# Reading antibody variants against a (2Fe-2S) ferredoxin domain

The target is a (2Fe-2S) ferredoxin domain-containing protein from Lentisphaeria.

Target sequence: MKHTIVICMGSSCFARGNKRNLKIIEEYLAGHRIDCTLTGRGCVGKCRTGPNLSIDGENFERVDSESLIDLLEAKLKER

Starting antibody Fv, with heavy and light chains each numbered sequentially: VH: QITLKESGPTLVKPTQTLTLTCTFSGFSLDDPDAVLSWIRQPPGKALEWLASIKGPVVKIYNPSLKSRLTVTKDTSKNQVVLTMTNMDPVDTATYYCARDESRVFLYWGQGTLVTVSS VL: DIQMTQSPSSLSTSVGDRVTITCRASQDIEDDLAWYQQKPGKAPKLLIYDASTLHSGVASRFSGSGSGTDFTFTISSLQPEDVATYFCQQHYTLNRTFGQGTKLEIK

Folding the sequences together gives this model.
């Protein structure tokens, strides 16, 4: 199944969490061979709910790295 | 030794689709950590990153061009294909493929000039 | 997107001179900055990454410094083979962006 992840690259989101989250996402996708388009979006001034990302059009806010693997498994688990 | 070489048409008419192939050796995209990227350079202008493929299936696109770009791994070994739709004269550039590590471009192909004109 | 601005646009100097090129990012990019050399008709060649780390096989006369938004690239003693255009590139985000380049000539 083909997936889409959009990760916020706004300076606040990225410096405060999404830089680490990006590394985790890239390693997870590659290690599990998940067919995925990964896109970074620029800052839109909405980083107060950050770190923000979306998976298959569903938005997630305040994503921390400790729970990120569980989120990826819940949304990207290949069958 | 890592090598990369771009191939494809040198002249494309406006509105046509550009298809470029990168043939590479010295690494494999079956390695999930291997990254190959496409970059272009209009004559006399700055380089612009277009797209990347990480391992066999992860694609990453420049968001300003995402609707026009597709990158795929060819089922034959050690080739990556870039497709760019709706070409315009402003897309005239030298197109490079490169071995990418941590978003830095370590090894480059020689590049191929693509001219978009009537 | 993170804009990268280089200064100067071109520079003409003598063999043996110290050359300094600057690059400014539109936001803090930590030390995630690379420098490339590009000779006419050739692909870019990586010289420096992480602001100051020389890539393998690069001559020691090349150096880089800076962090945050302001970065400097230096050639300690210009050699004839260093005539080229030099580009900075941020590698902080997925959306890599490049400076417009600095053309270096000998005169």

All structures and binding effects described here are computed predictions, not experimental findings.

## Variant 1

Provided heavy p.Ile60Leu and p.Arg103Asn are present, the binder's hold is predicted to loosen greatly relative to the starting design. Heavy Ile60 originally rests against target Leu38, and heavy Arg103 forms a salt bridge with target Glu26. Neutral asparagine cannot keep that charge pair, but the variant has no reliable modelled placement to confirm the cause. Neither mutation is kept.

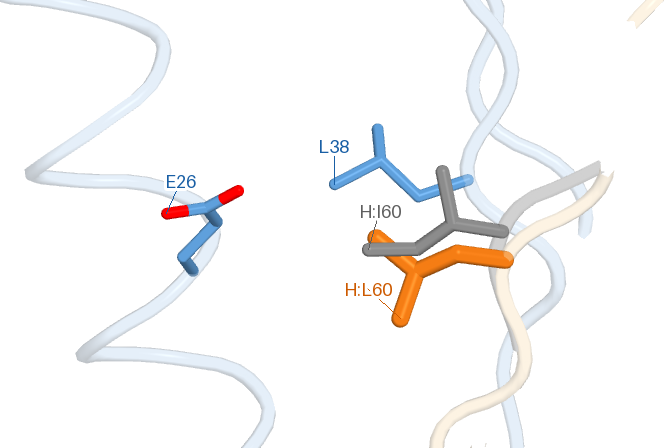
Heavy p.Ile60Leu near target Glu26 and Leu38, with the old side chain gray, the new one orange and target residues blue. Throughout, dashed lines are the polar contacts of just the one model drawn; the text goes by what most predictions agree on, which may be fewer bonds.

## Variant 2

The variant with heavy p.Lys54Leu and light p.Asp32Gln and p.Leu94Ile is predicted to perform far worse against the target than the starting design, which stays. Heavy Lys54 only grazes the target, whereas light Asp32 pairs with target Lys19 and light Leu94 nestles among target Met9, Leu22 and Leu38. Lost charge or altered branching could be responsible, though the new contacts are uncertain.

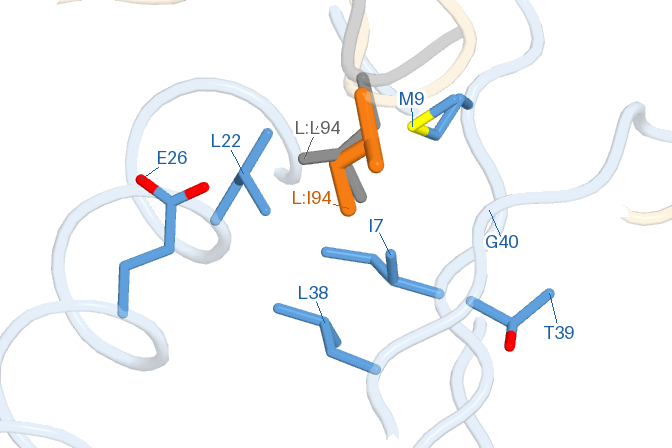
Light p.Leu94Ile among target Met9, Leu22 and Leu38.

## Variant 3

With heavy p.Asp100Glu and p.Glu101Lys, the binder is predicted to grip better, making this the best design so far. Neither CDR-H3 position touches the target steadily, before or after, although light Leu94 gains contact with target Thr39. One mutation lengthens an acidic side chain and the other reverses a charge, so the benefit may come indirectly from loop shape or electrostatics.

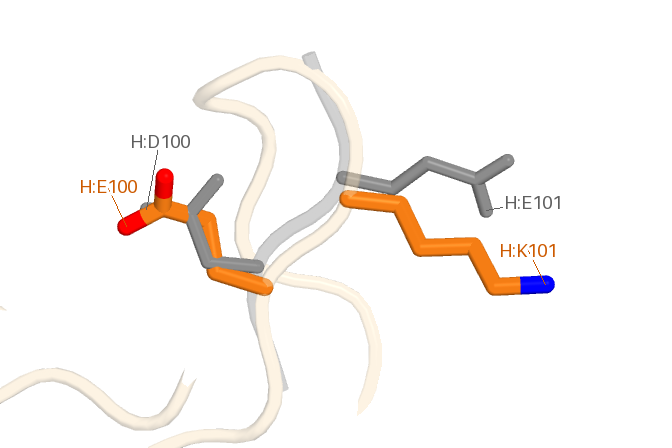
Heavy p.Asp100Glu and p.Glu101Lys, with no target residue close enough to draw.

## Variant 4

Once heavy p.Arg103Asn and light p.Thr93Val and p.Asn95His are added, the modelled hold loosens sharply, and all are dropped. The salt bridge to target Glu26 again loses its arginine. Light Thr93, lying against target Met9 and Phe14, loses its hydroxyl, while light Asn95, skimming target Gly40, becomes bulkier. Without a dependable bound structure, their effects remain unclear.

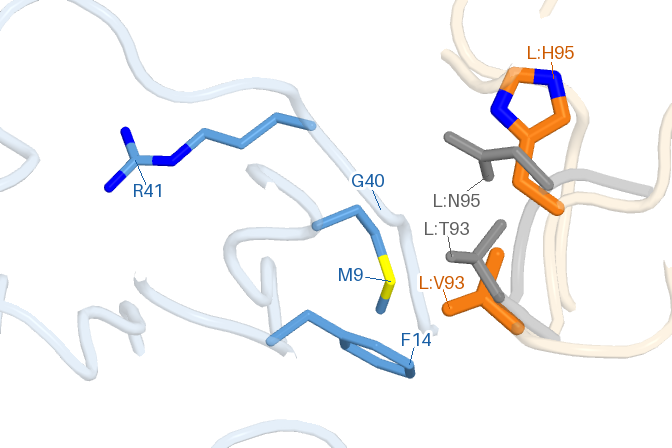
Light p.Thr93Val and p.Asn95His overlaid on the earlier design's pose, near target Met9, Phe14, Gly40 and Arg41.

## Variant 5

Against the target, the heavy p.Val57Ile, p.Val58Met and p.Tyr61His variant is predicted to perform far worse than the best design so far. In the retained CDR-H2, Val57 lies along target Arg33 to Asp35, Val58 meets target Leu29, and Tyr61 meets target Thr37. Larger replacements for the valines may crowd this stretch, but the variant cannot be placed with confidence.

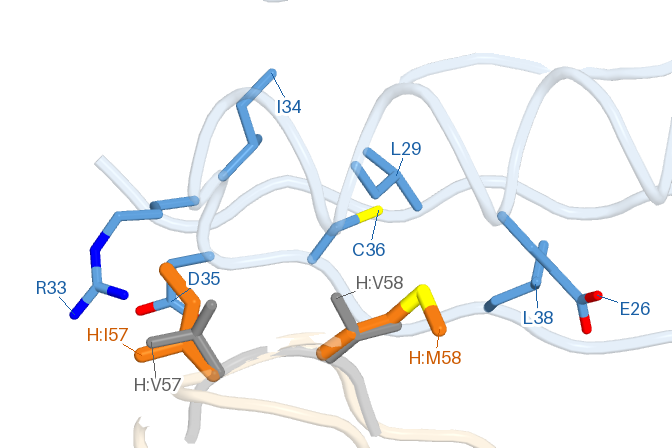
Heavy p.Val57Ile and p.Val58Met beside target Leu29 and Arg33 to Cys36.

## Variant 6

With heavy p.Lys59Val and light p.Glu30Ser and p.Leu94Asp, the computed grip is far worse, and the variant is set aside. Heavy Lys59 and light Glu30 supply the charges that pair with target Asp35 and Lys19, respectively. Both are removed, and light Asp94 brings a charge to a hydrophobic patch, which is usually costly. No convincing complex emerges.

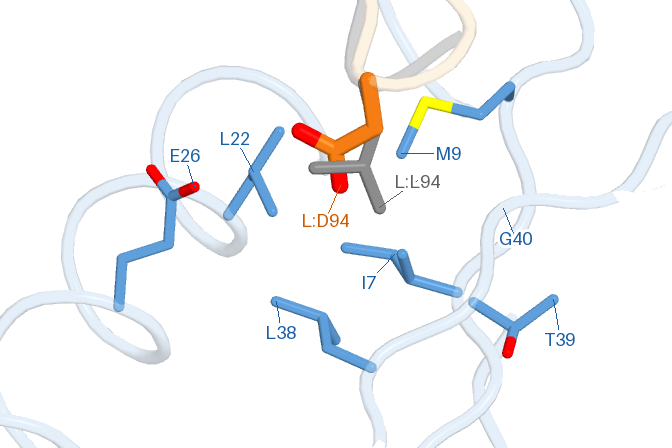
Light p.Leu94Asp overlaid on the earlier design's pose, near target Met9, Leu22 and Leu38.

## Variant 7

Provided heavy p.Lys54Asn and p.Ile60Leu are present, the hold is expected to loosen greatly, so neither is kept. Beforehand, heavy Lys54 touches target Ala30 and heavy Ile60 touches target Leu38; afterwards, the binding geometry is unresolved. Leu60 also appears in variant 1, suggesting that isoleucine's branching matters, although neither variant isolates it.

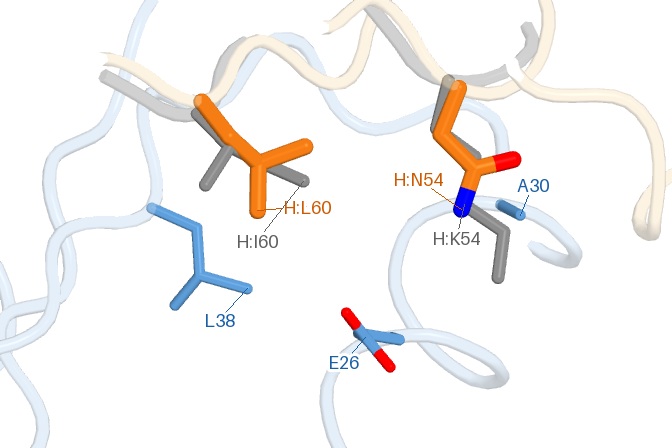
Heavy p.Ile60Leu and p.Lys54Asn near target Glu26, Ala30 and Leu38.

## Variant 8

The heavy p.Asp30Leu, p.Pro32His and p.Val57Leu variant is predicted to outperform the best design so far, and replaces it. Heavy position 30 gives up a backbone hydrogen bond to target Arg33, while His32 touches target Ala30 as proline does. Heavy Leu57 keeps valine's contacts along target Arg33 to Asp35 and its backbone bond to target Cys36. Leucine may fill this surface better, but the contacts do not explain the gain.

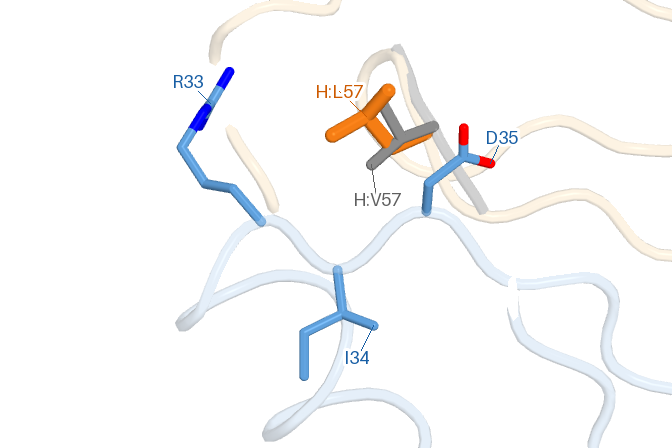
Heavy p.Val57Leu beside target Arg33, Ile34 and Asp35.

## Variant 9

With heavy p.Lys59Arg and p.Arg103Phe and light p.Tyr92Trp, the binder is predicted to grip worse, and none is kept. Heavy Arg59 preserves lysine's contacts, and light Trp92 adds a backbone hydrogen bond to target Lys19. However, heavy Phe103 trades its salt bridge for packing against target Leu22 and Glu26. Light Glu30 also loses target Lys19, and light Leu94 loses target Thr39. The new contacts probably do not repay these losses.

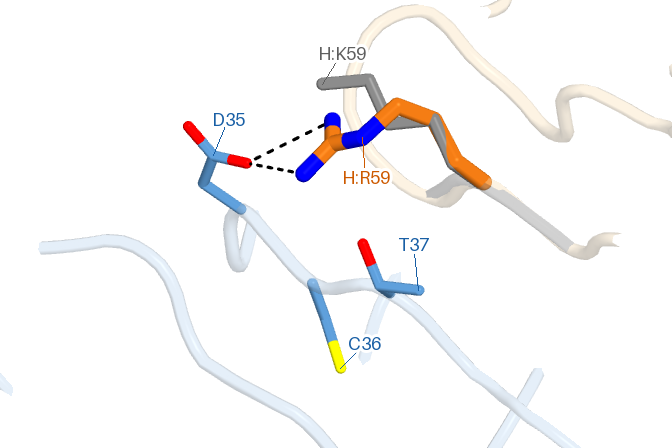
Heavy p.Lys59Arg beside target Asp35, Cys36 and Thr37.

## Variant 10

When heavy p.Leu30Asp and p.Leu57Val are present, the modelled hold loosens, so both leucines stay. Heavy Asp30 regains the backbone hydrogen bond to target Arg33, and heavy Val57 touches the same residues as leucine. A restored hydrogen bond is thus no guarantee of improvement, and heavy His32 alone does not reproduce variant 8.

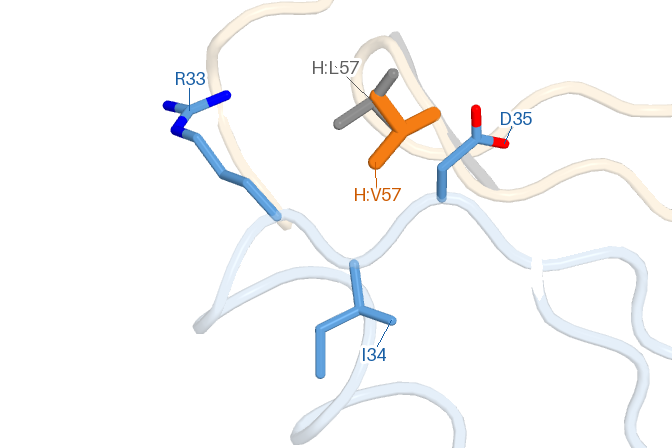
Heavy p.Leu57Val beside target Arg33, Ile34 and Asp35.

## Variant 11

Against the target, the heavy p.His32Pro and p.Leu57Val variant is predicted to perform worse than the best design so far, which stands. Heavy position 32 still meets target Ala30, and position 57 still follows target Arg33 to Cys36. Sharing Val57 with variant 10 hints that leucine's extra bulk helps in this version of the loop, but each comparison includes another mutation.

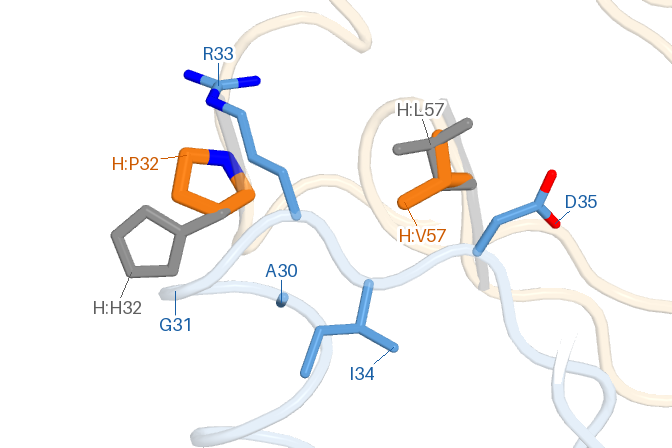
Heavy p.Leu57Val and p.His32Pro near target Ala30 and Arg33 to Asp35.

## Variant 12

With heavy p.Val58Leu and p.Lys59Gly and light p.Thr93Phe, the predicted grip is far worse, and all are discarded. Heavy Leu58 adds contact with target Cys36, and heavy Tyr61 gains a backbone bond to target Leu38. Heavy Gly59 keeps its backbone bonds but loses the salt bridge to target Asp35, while light Phe93 loses target Phe14. Backbone pairing apparently cannot replace suitable side chains.

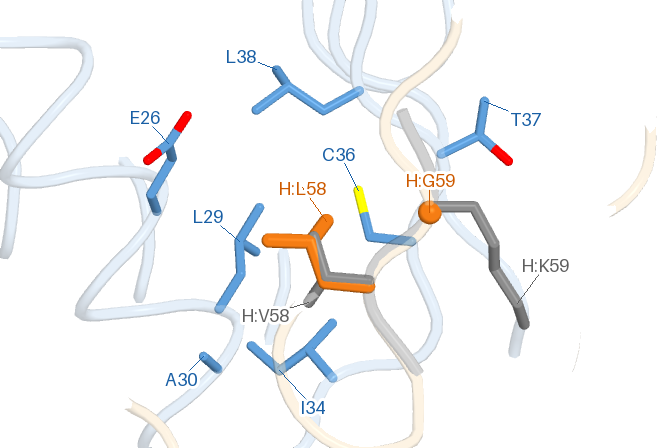
Heavy p.Val58Leu and p.Lys59Gly near target Leu29, Cys36 and Leu38.

## Variant 13

Provided heavy p.Leu57Phe and p.Arg103Asn and light p.Tyr92Asn are present, the hold is predicted to loosen, so none carries forward. Heavy Phe57 loses target Ile34 and Asp35, heavy Asn103 loses target Glu26, and light Asn92 only brushes target Phe14 and Lys19, where tyrosine's ring packs. Light Leu94 also loses target Thr39. This thinner interface probably outweighs new packing between light Asn95 and target Met9.

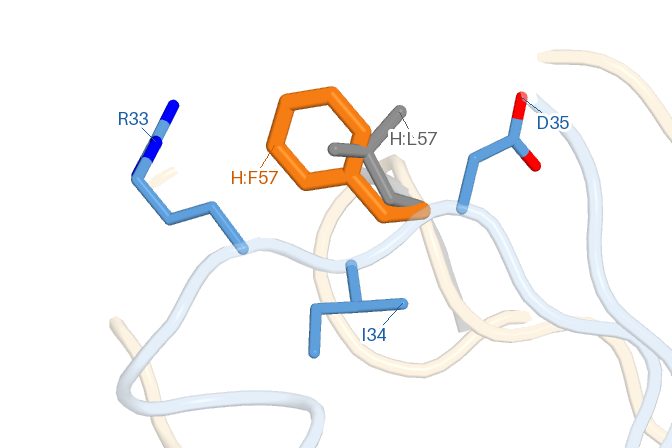
Heavy p.Leu57Phe beside target Arg33, Ile34 and Asp35.

## Variant 14

The variant with heavy p.Arg103Tyr and light p.Tyr92Trp and p.Leu94Trp is predicted to perform far worse than the best design so far, and is dropped. Tyrosine cannot replace arginine's charge opposite target Glu26, and tryptophan may be too large for light Leu94's place among target Met9, Leu22 and Leu38. Both explanations are tentative, since no trustworthy arrangement results.

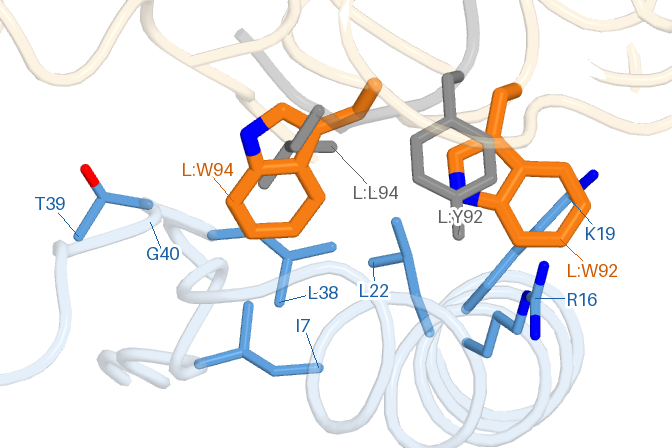
Light p.Leu94Trp and p.Tyr92Trp near target Lys19, Leu22 and Leu38.

## Variant 15

With heavy p.Pro56Gln and light p.Gln27His, the binder is expected to grip about the same, leaving the best design so far unchanged. Heavy position 56 loses its faint contact with target Arg33, and light position 27 eases away from target Ser11, while heavy Val58 gains target Ala30. These shifts may be minor or may cancel.

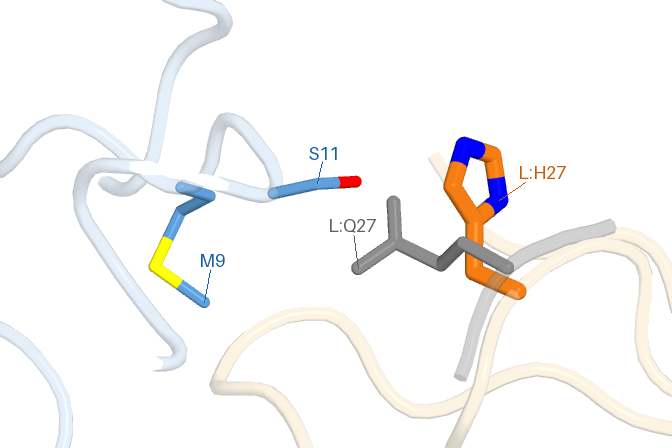
Light p.Gln27His near target Met9 and Ser11.

## Variant 16

Once heavy p.Leu30Ile and light p.Tyr92Phe and p.Asn95Val are added, the computed hold loosens greatly, and none is retained. Heavy Ile30 still grazes target Arg33, light Phe92 still lies against target Phe14 and Lys19, and light Val95 loses only a faint touch on target Gly40. The missing hydroxyl and amide might support CDR-L3's shape, but the contacts do not explain so large a drop.

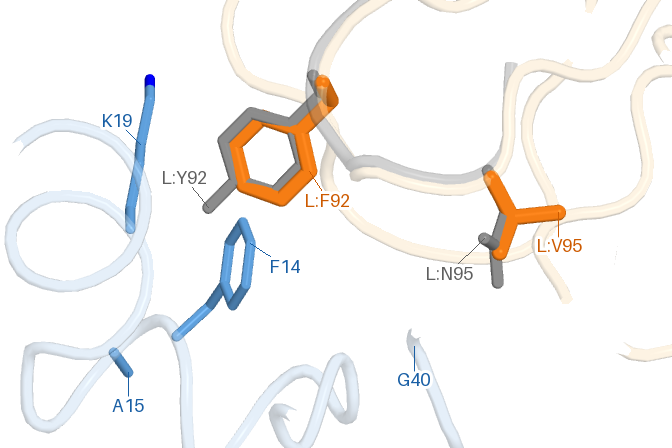
Light p.Tyr92Phe and p.Asn95Val near target Phe14, Lys19 and Gly40.

## Variant 17

Against the target, the heavy p.His32Pro, p.Pro56Gly and p.Leu57Val variant is predicted to perform better than the best design so far, and is kept. Heavy Gly56 loses proline's faint touch on target Arg33, and heavy Val57 loses target Asp35. Yet heavy Lys54 now reaches target Glu26, and heavy Val58 gains target Ala30 and Leu38.

Only Gly56 separates this design from variant 11, so it earns the credit in this background. Glycine's backbone freedom plausibly lets its neighbours settle closer to the target.

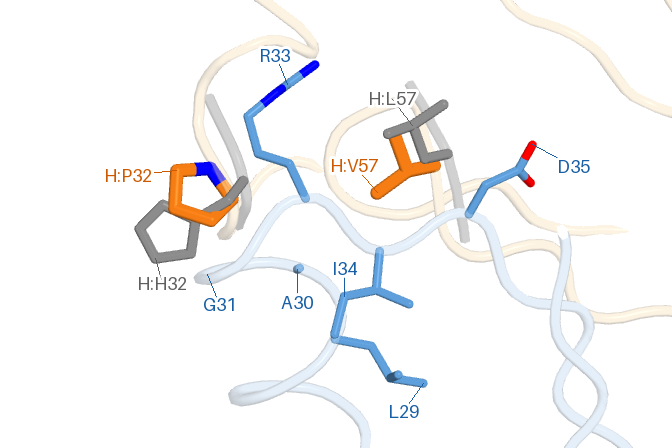
Heavy p.Leu57Val and p.His32Pro near target Leu29, Ala30 and Arg33 to Asp35.

## The resulting design

Variant 17 is the best overall, with far better predicted binding than the start and a confidently modelled interface. Its net mutations are heavy p.Asp30Leu, p.Pro56Gly, p.Asp100Glu and p.Glu101Lys.

Final sequence: VH: QITLKESGPTLVKPTQTLTLTCTFSGFSLLDPDAVLSWIRQPPGKALEWLASIKGGVVKIYNPSLKSRLTVTKDTSKNQVVLTMTNMDPVDTATYYCAREKSRVFLYWGQGTLVTVSS VL: DIQMTQSPSSLSTSVGDRVTITCRASQDIEDDLAWYQQKPGKAPKLLIYDASTLHSGVASRFSGSGSGTDFTFTISSLQPEDVATYFCQQHYTLNRTFGQGTKLEIK

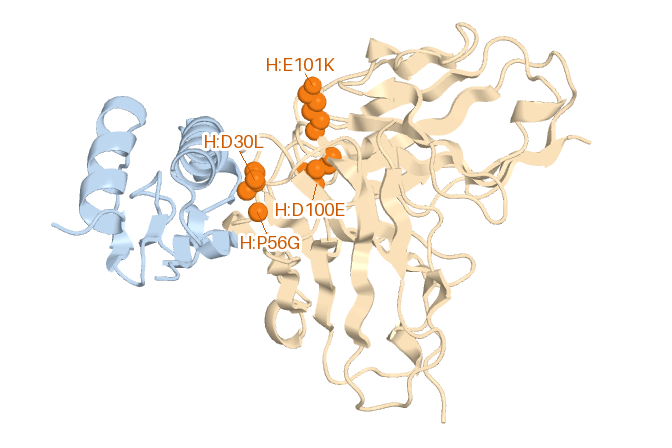
The final complex, with the target pale blue, the binder pale orange and side chains that differ from the start as orange spheres.

## What this target wants from a binder

The predictions favor a heavy CDR-H2 that pairs backbone to backbone with target Cys36 and Leu38. It carries modest aliphatic side chains at 57 and 58, and Tyr61 against target Thr37. On the light chain, they favor Leu94 in the hydrophobic patch of target Met9, Leu22 and Leu38, with compact Thr93 and aromatic Tyr92 against target Phe14. Complementary charges complete the site: heavy Lys59 opposite target Asp35, heavy Arg103 opposite target Glu26, and light Glu30 and Asp32 around target Lys19.

Predicted binding falls in variants that remove these charges, replace light Leu94, put leucine at heavy 60 or strip polar groups from CDR-L3, although all of these come mixed with other mutations. The predictions therefore favor preserving the main contacts while adjusting the loop residues beside them, as with flexible heavy Gly56 and the heavy Glu100 and Lys101 pair.